Biochemist: The target is a bacterial HhH-GPD domain-containing protein.

Target sequence: MSAQEELHSIDRPDEGNKYNNLELDEFMVFCILDTAVSYEKVCETFDALKKKHITTRIALLTRQDLIKPALKSVGYRWANQKTLYLKHFAHNKIDLKTATREELVKSVKGVGMKLASMFLRNTRGHEYAVLDVHTLRWLQKNYNFPDDEFKKMSYEKKEQYFIEAAEFLSTTPMELDLKIWQENRIGNRK

Starting binder: MIDIAEMNLSPEERAELRAELDGIYEAAEDYLEWVEERGDDGEEKAALLEGMREIAARIEQLN

The two are predicted to dock like this:
């Protein structure tokens, strides 16, 4: 399959999804955990849940008593709140193979536009922009947007500008935000 | 389940745990209906049935 054909197939909700529903649950659990903590802490926390076999909605539902202890075992900052969010997700009948970004944001507690975009990009290969703090800072500087104008801009408007910047640079939103992350990691090592 | 057998539960604590497990089992039955309506591979259904058997075994230990 050519790169062009792959790009055209990526964003159809009922196609191209390689992951079964249990694997999709695991991606969503990772997303729910990814709030105001380092990537390394999210991974450590997810691994704690994985060791207890509570990374799917079915397992979260049937083993609810294990959730909070697992989160606390690694000192996860949001253990109380995310226990509630993971329990809510366990009862959520959203179909992760077909849910739109808007449906995810509306239905999954703890998941906003950034995390929903991350989920869809990782599981369906869609070229959504994942606009974290570093990416937003880069975008504002790249276009020289005034602070007040940029703050009022919707996520979708910022995303449109970021995708346009990636196209100008002959790259993808995913490759561009990786490059931005790497440049900030060197500059923000401490 | 070894974990329940090792717990020193009062009669009130046992009744509360049984009610909680009954509620989880009912939620799992509702979830199973949704999985079957959705139509998917059998891995999710098999995992759910295994989880329901685990809950049922814990309930039996409390009887």
């Amino acid at each position: 399959m050519s790169a062009q054909e792959e790009l055209h197939s990526i964003d159809r909700p009922d196609e191209g999804n390689k992951y079964n529903n249990l694997e999709l649950d695991e991606f969503m659990v990772f997303c729910i955990l990814d709030t105001a903590v380092s990537y390394e802490k999210v991974c450590e926390t997810f691994d704690a849940l994985k060791k207890k076999h509570i990374t799917t909605r079915i397992a979260l539902l049937t083993r609810q008593d294990l959730i909070k202890p697992a989160l606390k075992s690694v000192g996860y900052r949001w253990a109380n709140q995310k226990t509630l969010y993971l329990k809510h997700f366990a009862h959520n009948k959203i179909d992760l193979k077909t849910a739109t970004r808007e449906e995810l944001v509306k239905s999954v507690k703890g998941v906003g536009m950034k995390l929903a975009s991350m989920f869809l990009r990782n599981t369906r290969g869609h070229e959504y922009a994942v606009l974290d703090v570093h990416t937003l800072r880069w975008l504002q500087k790249n276009y020289n947007f005034p602070d007040d104008e940029f703050k009022k801009m919707s996520y979708e408007k910022k995303e449109q500008y970021f995708i346009e910047a990636a196209e100008f640079l002959s790259t993808t939103p995913m490759e561009l935000d990786l490059k931005i992350w790497q440049e900030n990691r060197i500059g923000n090592r401490k | 389940m070894i974990d329940i057998a090792e717990m020193n539960l009062s009669p009130e604590e046992r009744a509360e745990l049984r009610a909680e497990l009954d509620g989880i089992y009912e939620a799992a039955e509702d979830y199973l209906e949704w999985v079957e309506e959705r139509g998917d591979d059998g891995e999710e259904k098999a995992a759910l049935l295994e989880g329901m058997r685990e809950i049922a075994a814990r309930i039996e230990q409390l009887n």

Structural biologist: Every structure and every effect on binding here is computed by a predictive model rather than measured.

Biochemist: The first trial is E44D+R58E. In the binder's second helix, Glu44 lies against the target's Leu22 and Ile58, close to the like-charged Asp25, and Arg58 forms a salt bridge with the target's Asp65. Is the variant at least as good as the start?

Structural biologist: No, it is predicted to fall far short, with no reliable binding arrangement. Reversing the charge opposite Asp65 probably hurts, as may shortening Glu44, but the two effects can't be separated.

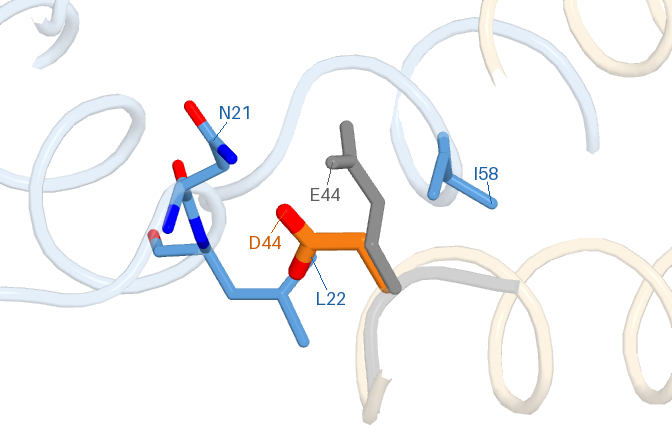
E44D, with the variant overlaid on the earlier pose, shows the old side chain in gray, the new in orange and the target's Asn21, Leu22 and Ile58 in blue. Throughout, dashed lines are the polar contacts of just the one model drawn; the text follows the consensus of the predictions, so the two can differ.

Biochemist: Tyr31, in the binder's first helix, hydrogen-bonds to the target's Arg57 and rests against it and Ile58. Is Y31W a gain, a loss or neutral?

Structural biologist: A predicted gain, making this the best design so far. Tryptophan packs against Arg57 and the target's Lys93 and hydrogen-bonds to the backbone of its Ala90. The broader ring and new bond apparently outweigh a lost salt bridge between binder Asp30 and Lys93.

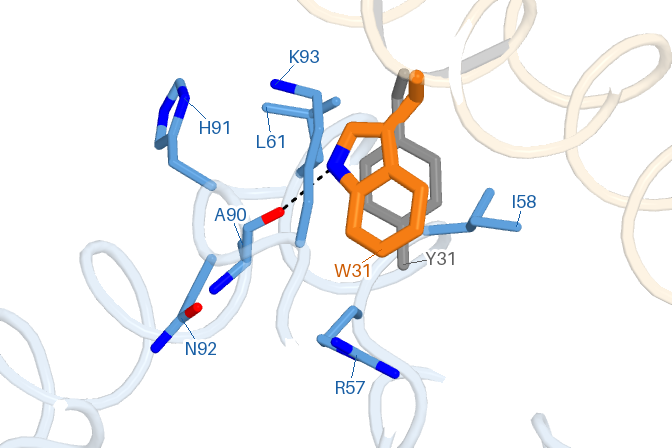
Y31W is shown with target Arg57, Ile58, Ala90 and Lys93.

Biochemist: Ile24, in the same helix, touches the target's Leu61. Does I24F reduce affinity?

Structural biologist: Yes, predicted affinity drops sharply, and the model can't place the binder with confidence. A rigid ring may be too bulky here, so Ile24 stays.

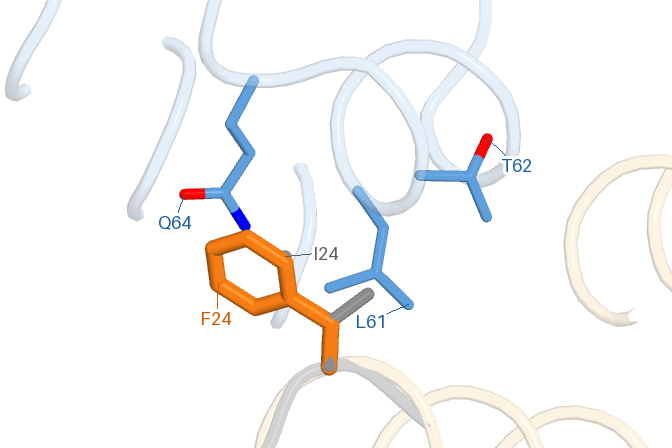
I24F is shown with target Leu61, Thr62 and Gln64.

Biochemist: The binder's Trp34 leans on the target's Lys93. True or false: W34E would boost affinity.

Structural biologist: False; computed affinity goes far down, and the pose becomes uncertain. Glutamate might seem a partner for lysine, but a ring against lysine's hydrocarbon stem probably matters more. The target's nearby Asp95 could also repel an acid.

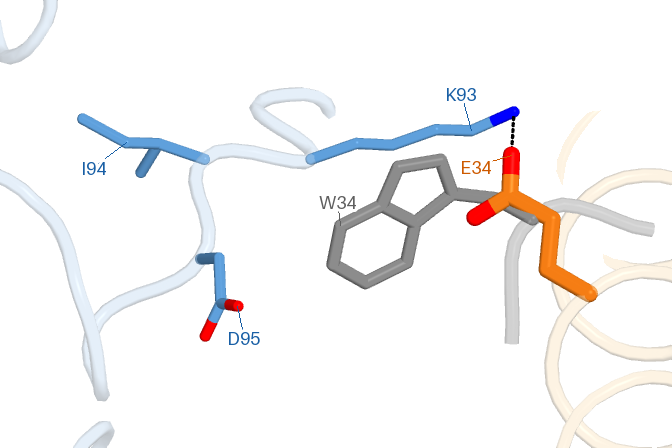
W34E is shown with target Lys93, Ile94 and Asp95.

Biochemist: Glu43, in the binder's second helix, hydrogen-bonds to the target's Asn20 and contacts Leu22. How does E43S look?

Structural biologist: Promising: predicted binding improves, and the swap is kept. Serine only grazes those residues, so the contacts don't explain it. Shedding a negative charge near the target's Asp25 might help.

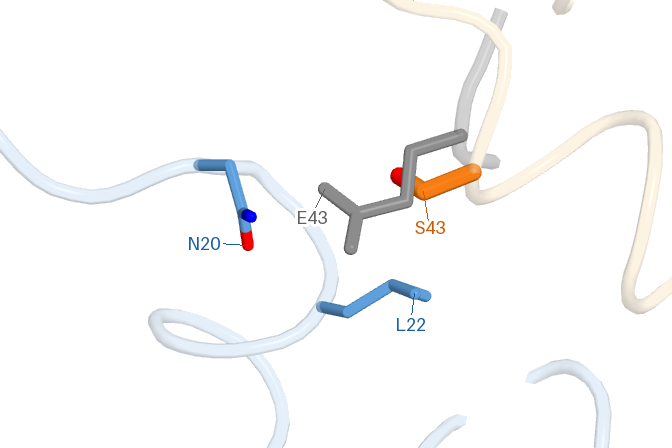
E43S is shown with target Asn20 and Leu22.

Biochemist: Arg38, in the binder's first helix, just brushes the target's Asn21 and Asp95. Does R38L disrupt association?

Structural biologist: Yes, severely in the prediction, which finds no dependable pose. Such faint contacts hardly account for that, though arginine may offer longer-range attraction to Asp95.

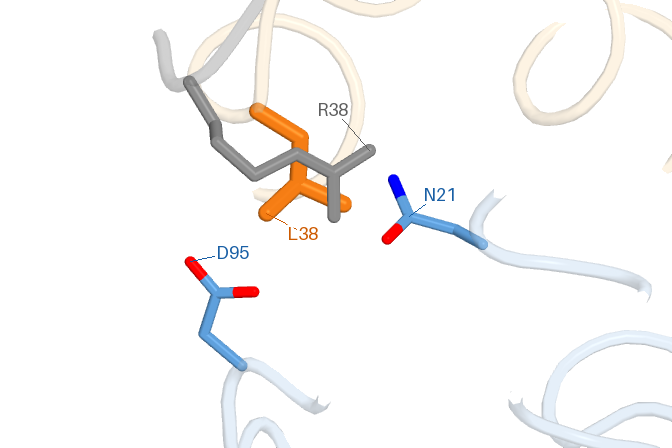
R38L is shown with target Asn21 and Asp95.

Biochemist: Next is D41V+S43P. The binder's loop residue Asp41 skims the target's Asn20, and Ser43 skims Asn20 and Leu22. Does this at least match the best design so far?

Structural biologist: No, it is predicted to be much worse, with its placement unresolved. Either swap could distort the turn into the second helix.

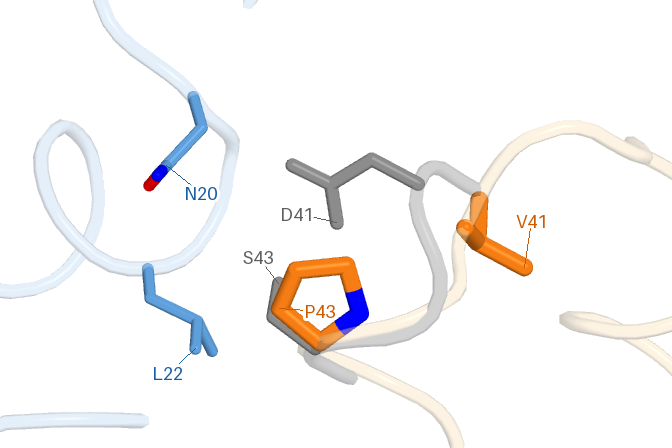
S43P and D41V are shown with target Asn20 and Leu22.

Biochemist: The binder's Trp31 contacts the target's Arg57 and Lys93 and bonds to the Ala90 backbone. How would you label W31F: gain, loss or neutral?

Structural biologist: A large predicted loss, without a trustworthy pose. Tyrosine and tryptophan each make a hydrogen bond here and phenylalanine's ring cannot, which suggests that aromatic bulk alone isn't enough.

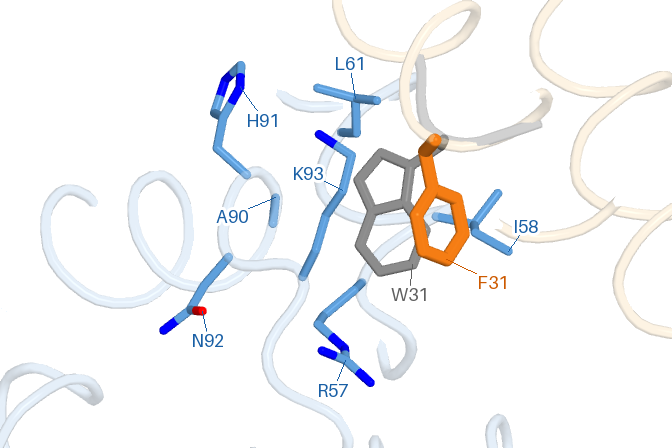
W31F, overlaid on the earlier pose, is shown with target Arg57, Ala90 and Lys93.

Biochemist: Ala27, in the binder's first helix, sits against the target's Leu61. Does A27G lower affinity?

Structural biologist: Yes, the model lowers it greatly. Glycine scarcely reaches Leu61, and binder Ala47 leaves the target's Ile58, although binder Arg38 now meets the target's Asn21. Losing the methyl group probably costs both packing and helix stability.

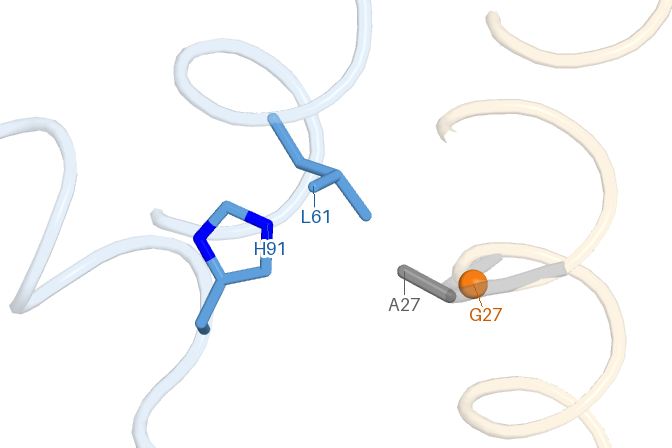
A27G is shown with target Leu61 and His91.

Biochemist: Glu54, in the binder's second helix, has a salt bridge to the target's Arg63. True or false: E54I raises affinity.

Structural biologist: False; predicted affinity falls steeply. Isoleucine makes little contact with Arg63, and binder Glu50 loses its bridge to that arginine too. Charge pairing seems important here.

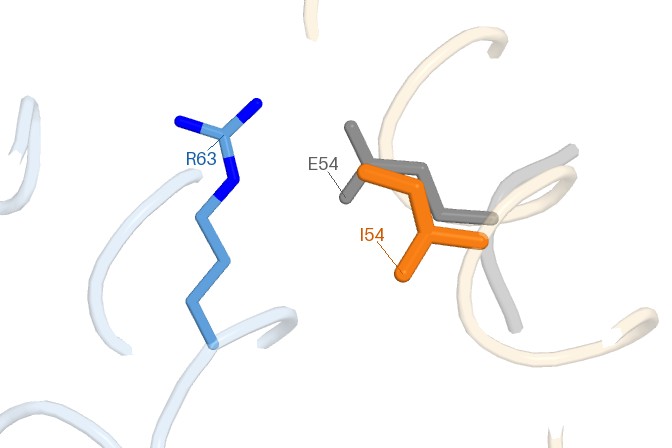
E54I is shown with target Arg63.

Biochemist: The binder's Leu48, also in that helix, packs against the target's Ile58. What is the outlook for L48F?

Structural biologist: Poor; modelled binding deteriorates badly, and no convincing complex emerges. The ring probably crowds the space beside Ile58.

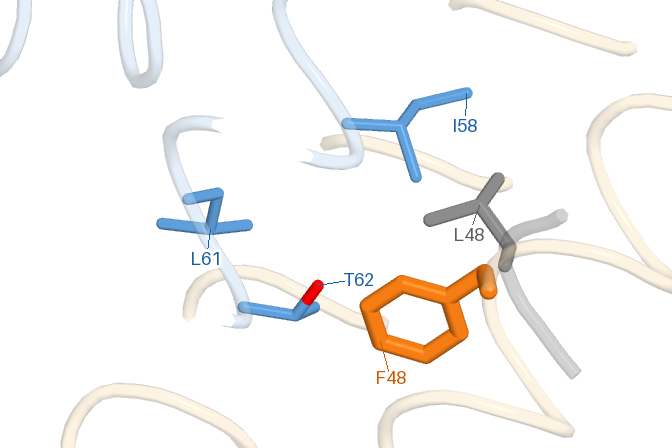
L48F, overlaid on the earlier pose, is shown with target Ile58, Leu61 and Thr62.

Biochemist: The binder's Ile24 and Ala27 both touch the target's Leu61. Does I24L+A27L disrupt association?

Structural biologist: Yes, it is predicted to suffer heavily. Both leucines touch Leu61, and Leu27 also reaches the target's His91, but binder Trp31 loses its bond to Ala90 and binder Ala47 loses Ile58. Extra bulk at 27 may shift the binder, though neither swap can be blamed alone.

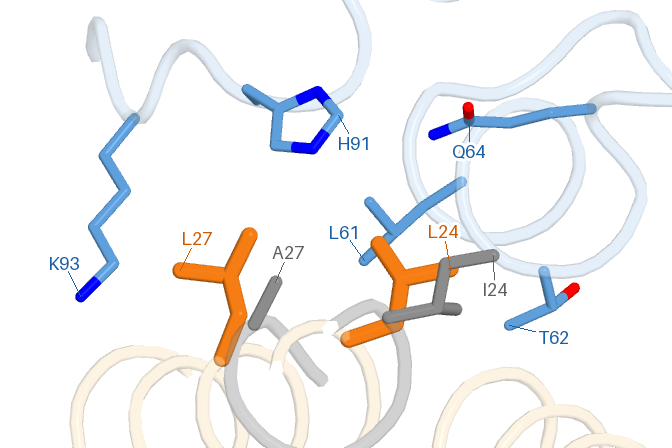
I24L and A27L are shown with target Leu61, Gln64 and His91.

Biochemist: Back to the binder's Glu54, paired with the target's Arg63. I need something at least equal to the best design so far. Does E54W clear that bar?

Structural biologist: No, the prediction puts it far below and leaves the pose in doubt. Tryptophan can stack on arginine, but like isoleucine it gives up the negative charge, the likely common problem.

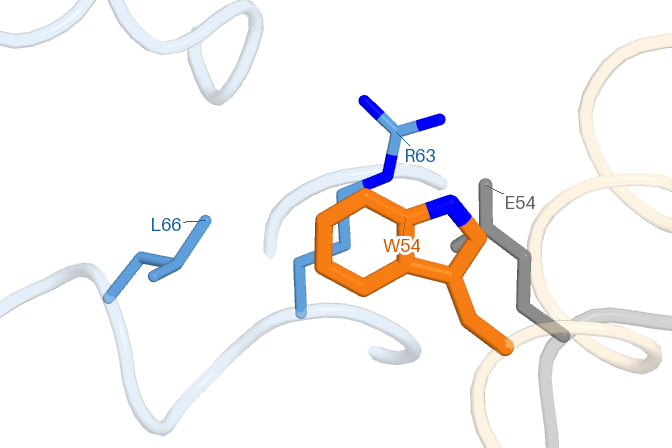
E54W is shown with target Arg63 and Leu66.

Biochemist: The binder's Trp34 rests on the target's Lys93, and its Leu48 on the target's Ile58. Gain, loss or neutral for W34F+L48V?

Structural biologist: A computed gain, and both swaps carry forward. Both residues keep their partners. Binder Ile24 adds contacts with the target's Thr62 and Gln64, and binder Trp31 gains Ile58, while binder Glu44 loses it. Smaller hydrophobic side chains may let the helices settle closer, but the credit belongs to the pair.

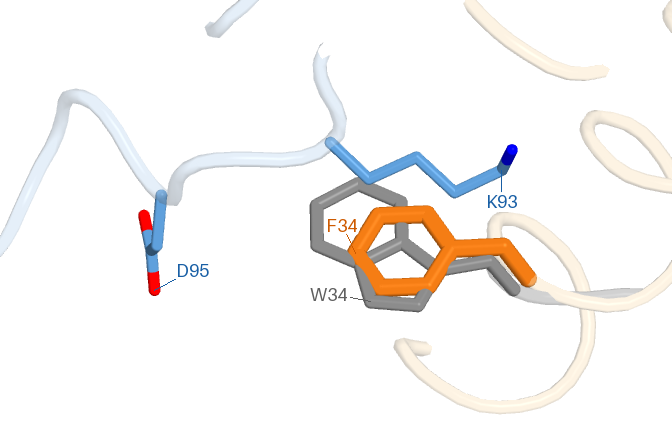
W34F is shown with target Lys93 and Asp95.

Biochemist: Ala47, in the binder's second helix, touches the target's Ile58. Does A47S reduce affinity?

Structural biologist: No, predicted affinity stays about the same. Serine keeps that contact, probably because it is similarly small, while binder Ile24 slips off the target's Thr62. With nothing gained, Ala47 stays.

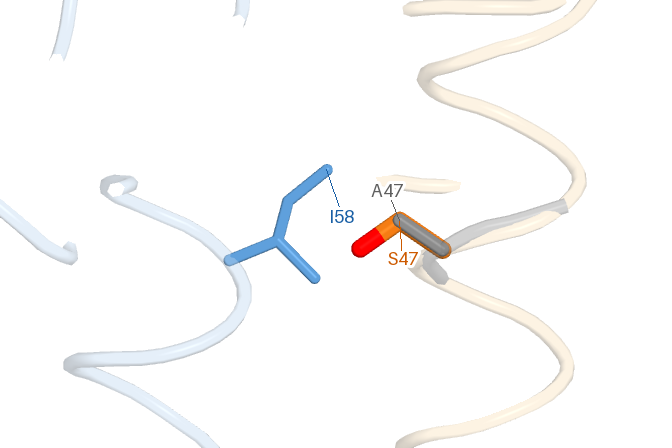
A47S is shown with target Ile58.

Biochemist: Ala28, in the binder's first helix, only just reaches the target's Leu61. True or false: A28L would boost affinity.

Structural biologist: True, predicted affinity goes up, and the swap is kept. Leucine packs against Leu61, probably filling space that alanine left empty. Binder Ser43 and Glu44 regain contact with the target's Leu22 and Ile58, respectively, although Glu44 comes close to the like-charged Asp25 and binder Ile24 loses Thr62.

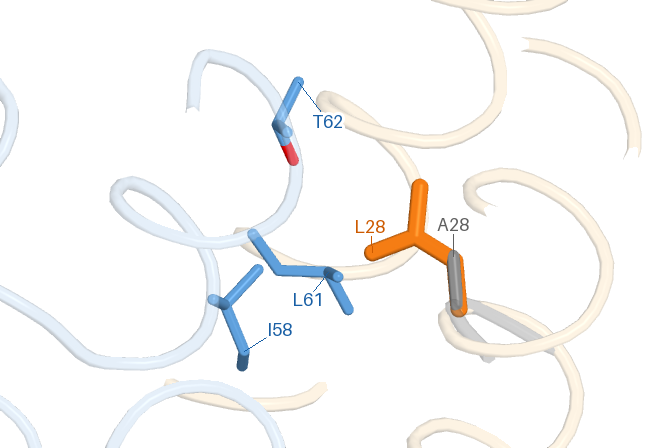
A28L is shown with target Ile58, Leu61 and Thr62.

Biochemist: Which design is best overall?

Structural biologist: The one with Y31W+E43S+W34F+L48V+A28L. It has a confidently modelled interface and is predicted to bind far better than the start.

Final sequence: MIDIAEMNLSPEERAELRAELDGIYEALEDWLEFVEERGDDGSEKAAVLEGMREIAARIEQLN

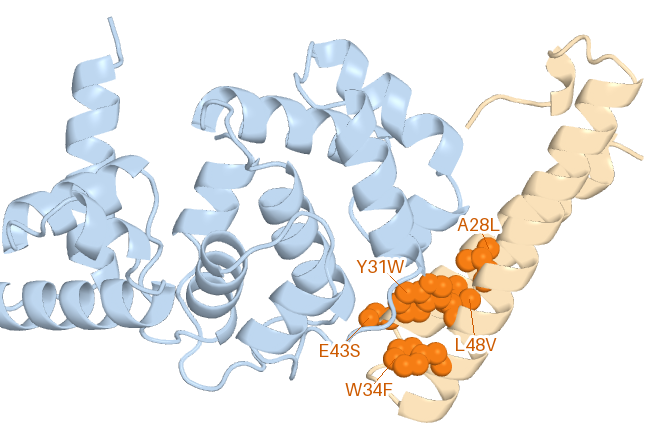
The final complex shows the target in pale blue, the binder in pale orange and the side chains that differ from the start as orange spheres.

Biochemist: So what does this target want from a binder?

Structural biologist: The predictions favor closely fitted hydrophobic side chains over the target's Ile58, Leu61 and Thr62. On the binder, that means isoleucine at 24, alanine at 27, leucine at 28, a small residue at 47, valine or leucine at 48, and the unchanged Ile55. Position 31 does best with tryptophan, which packs broadly and hydrogen-bonds to the target's Ala90 backbone, and 34 suits an aromatic ring against the target's Lys93.

Around that patch, they favor binder Glu54 opposite the target's Arg63, serine over glutamate at 43, and keeping Arg38. They argue against phenylalanine at 24, 31 or 48, glycine at 27, glutamate at 34 and hydrophobic replacements at 38 or 54. The pairs E44D+R58E, D41V+S43P and I24L+A27L are also disfavored, though the effects of their individual swaps remain unknown.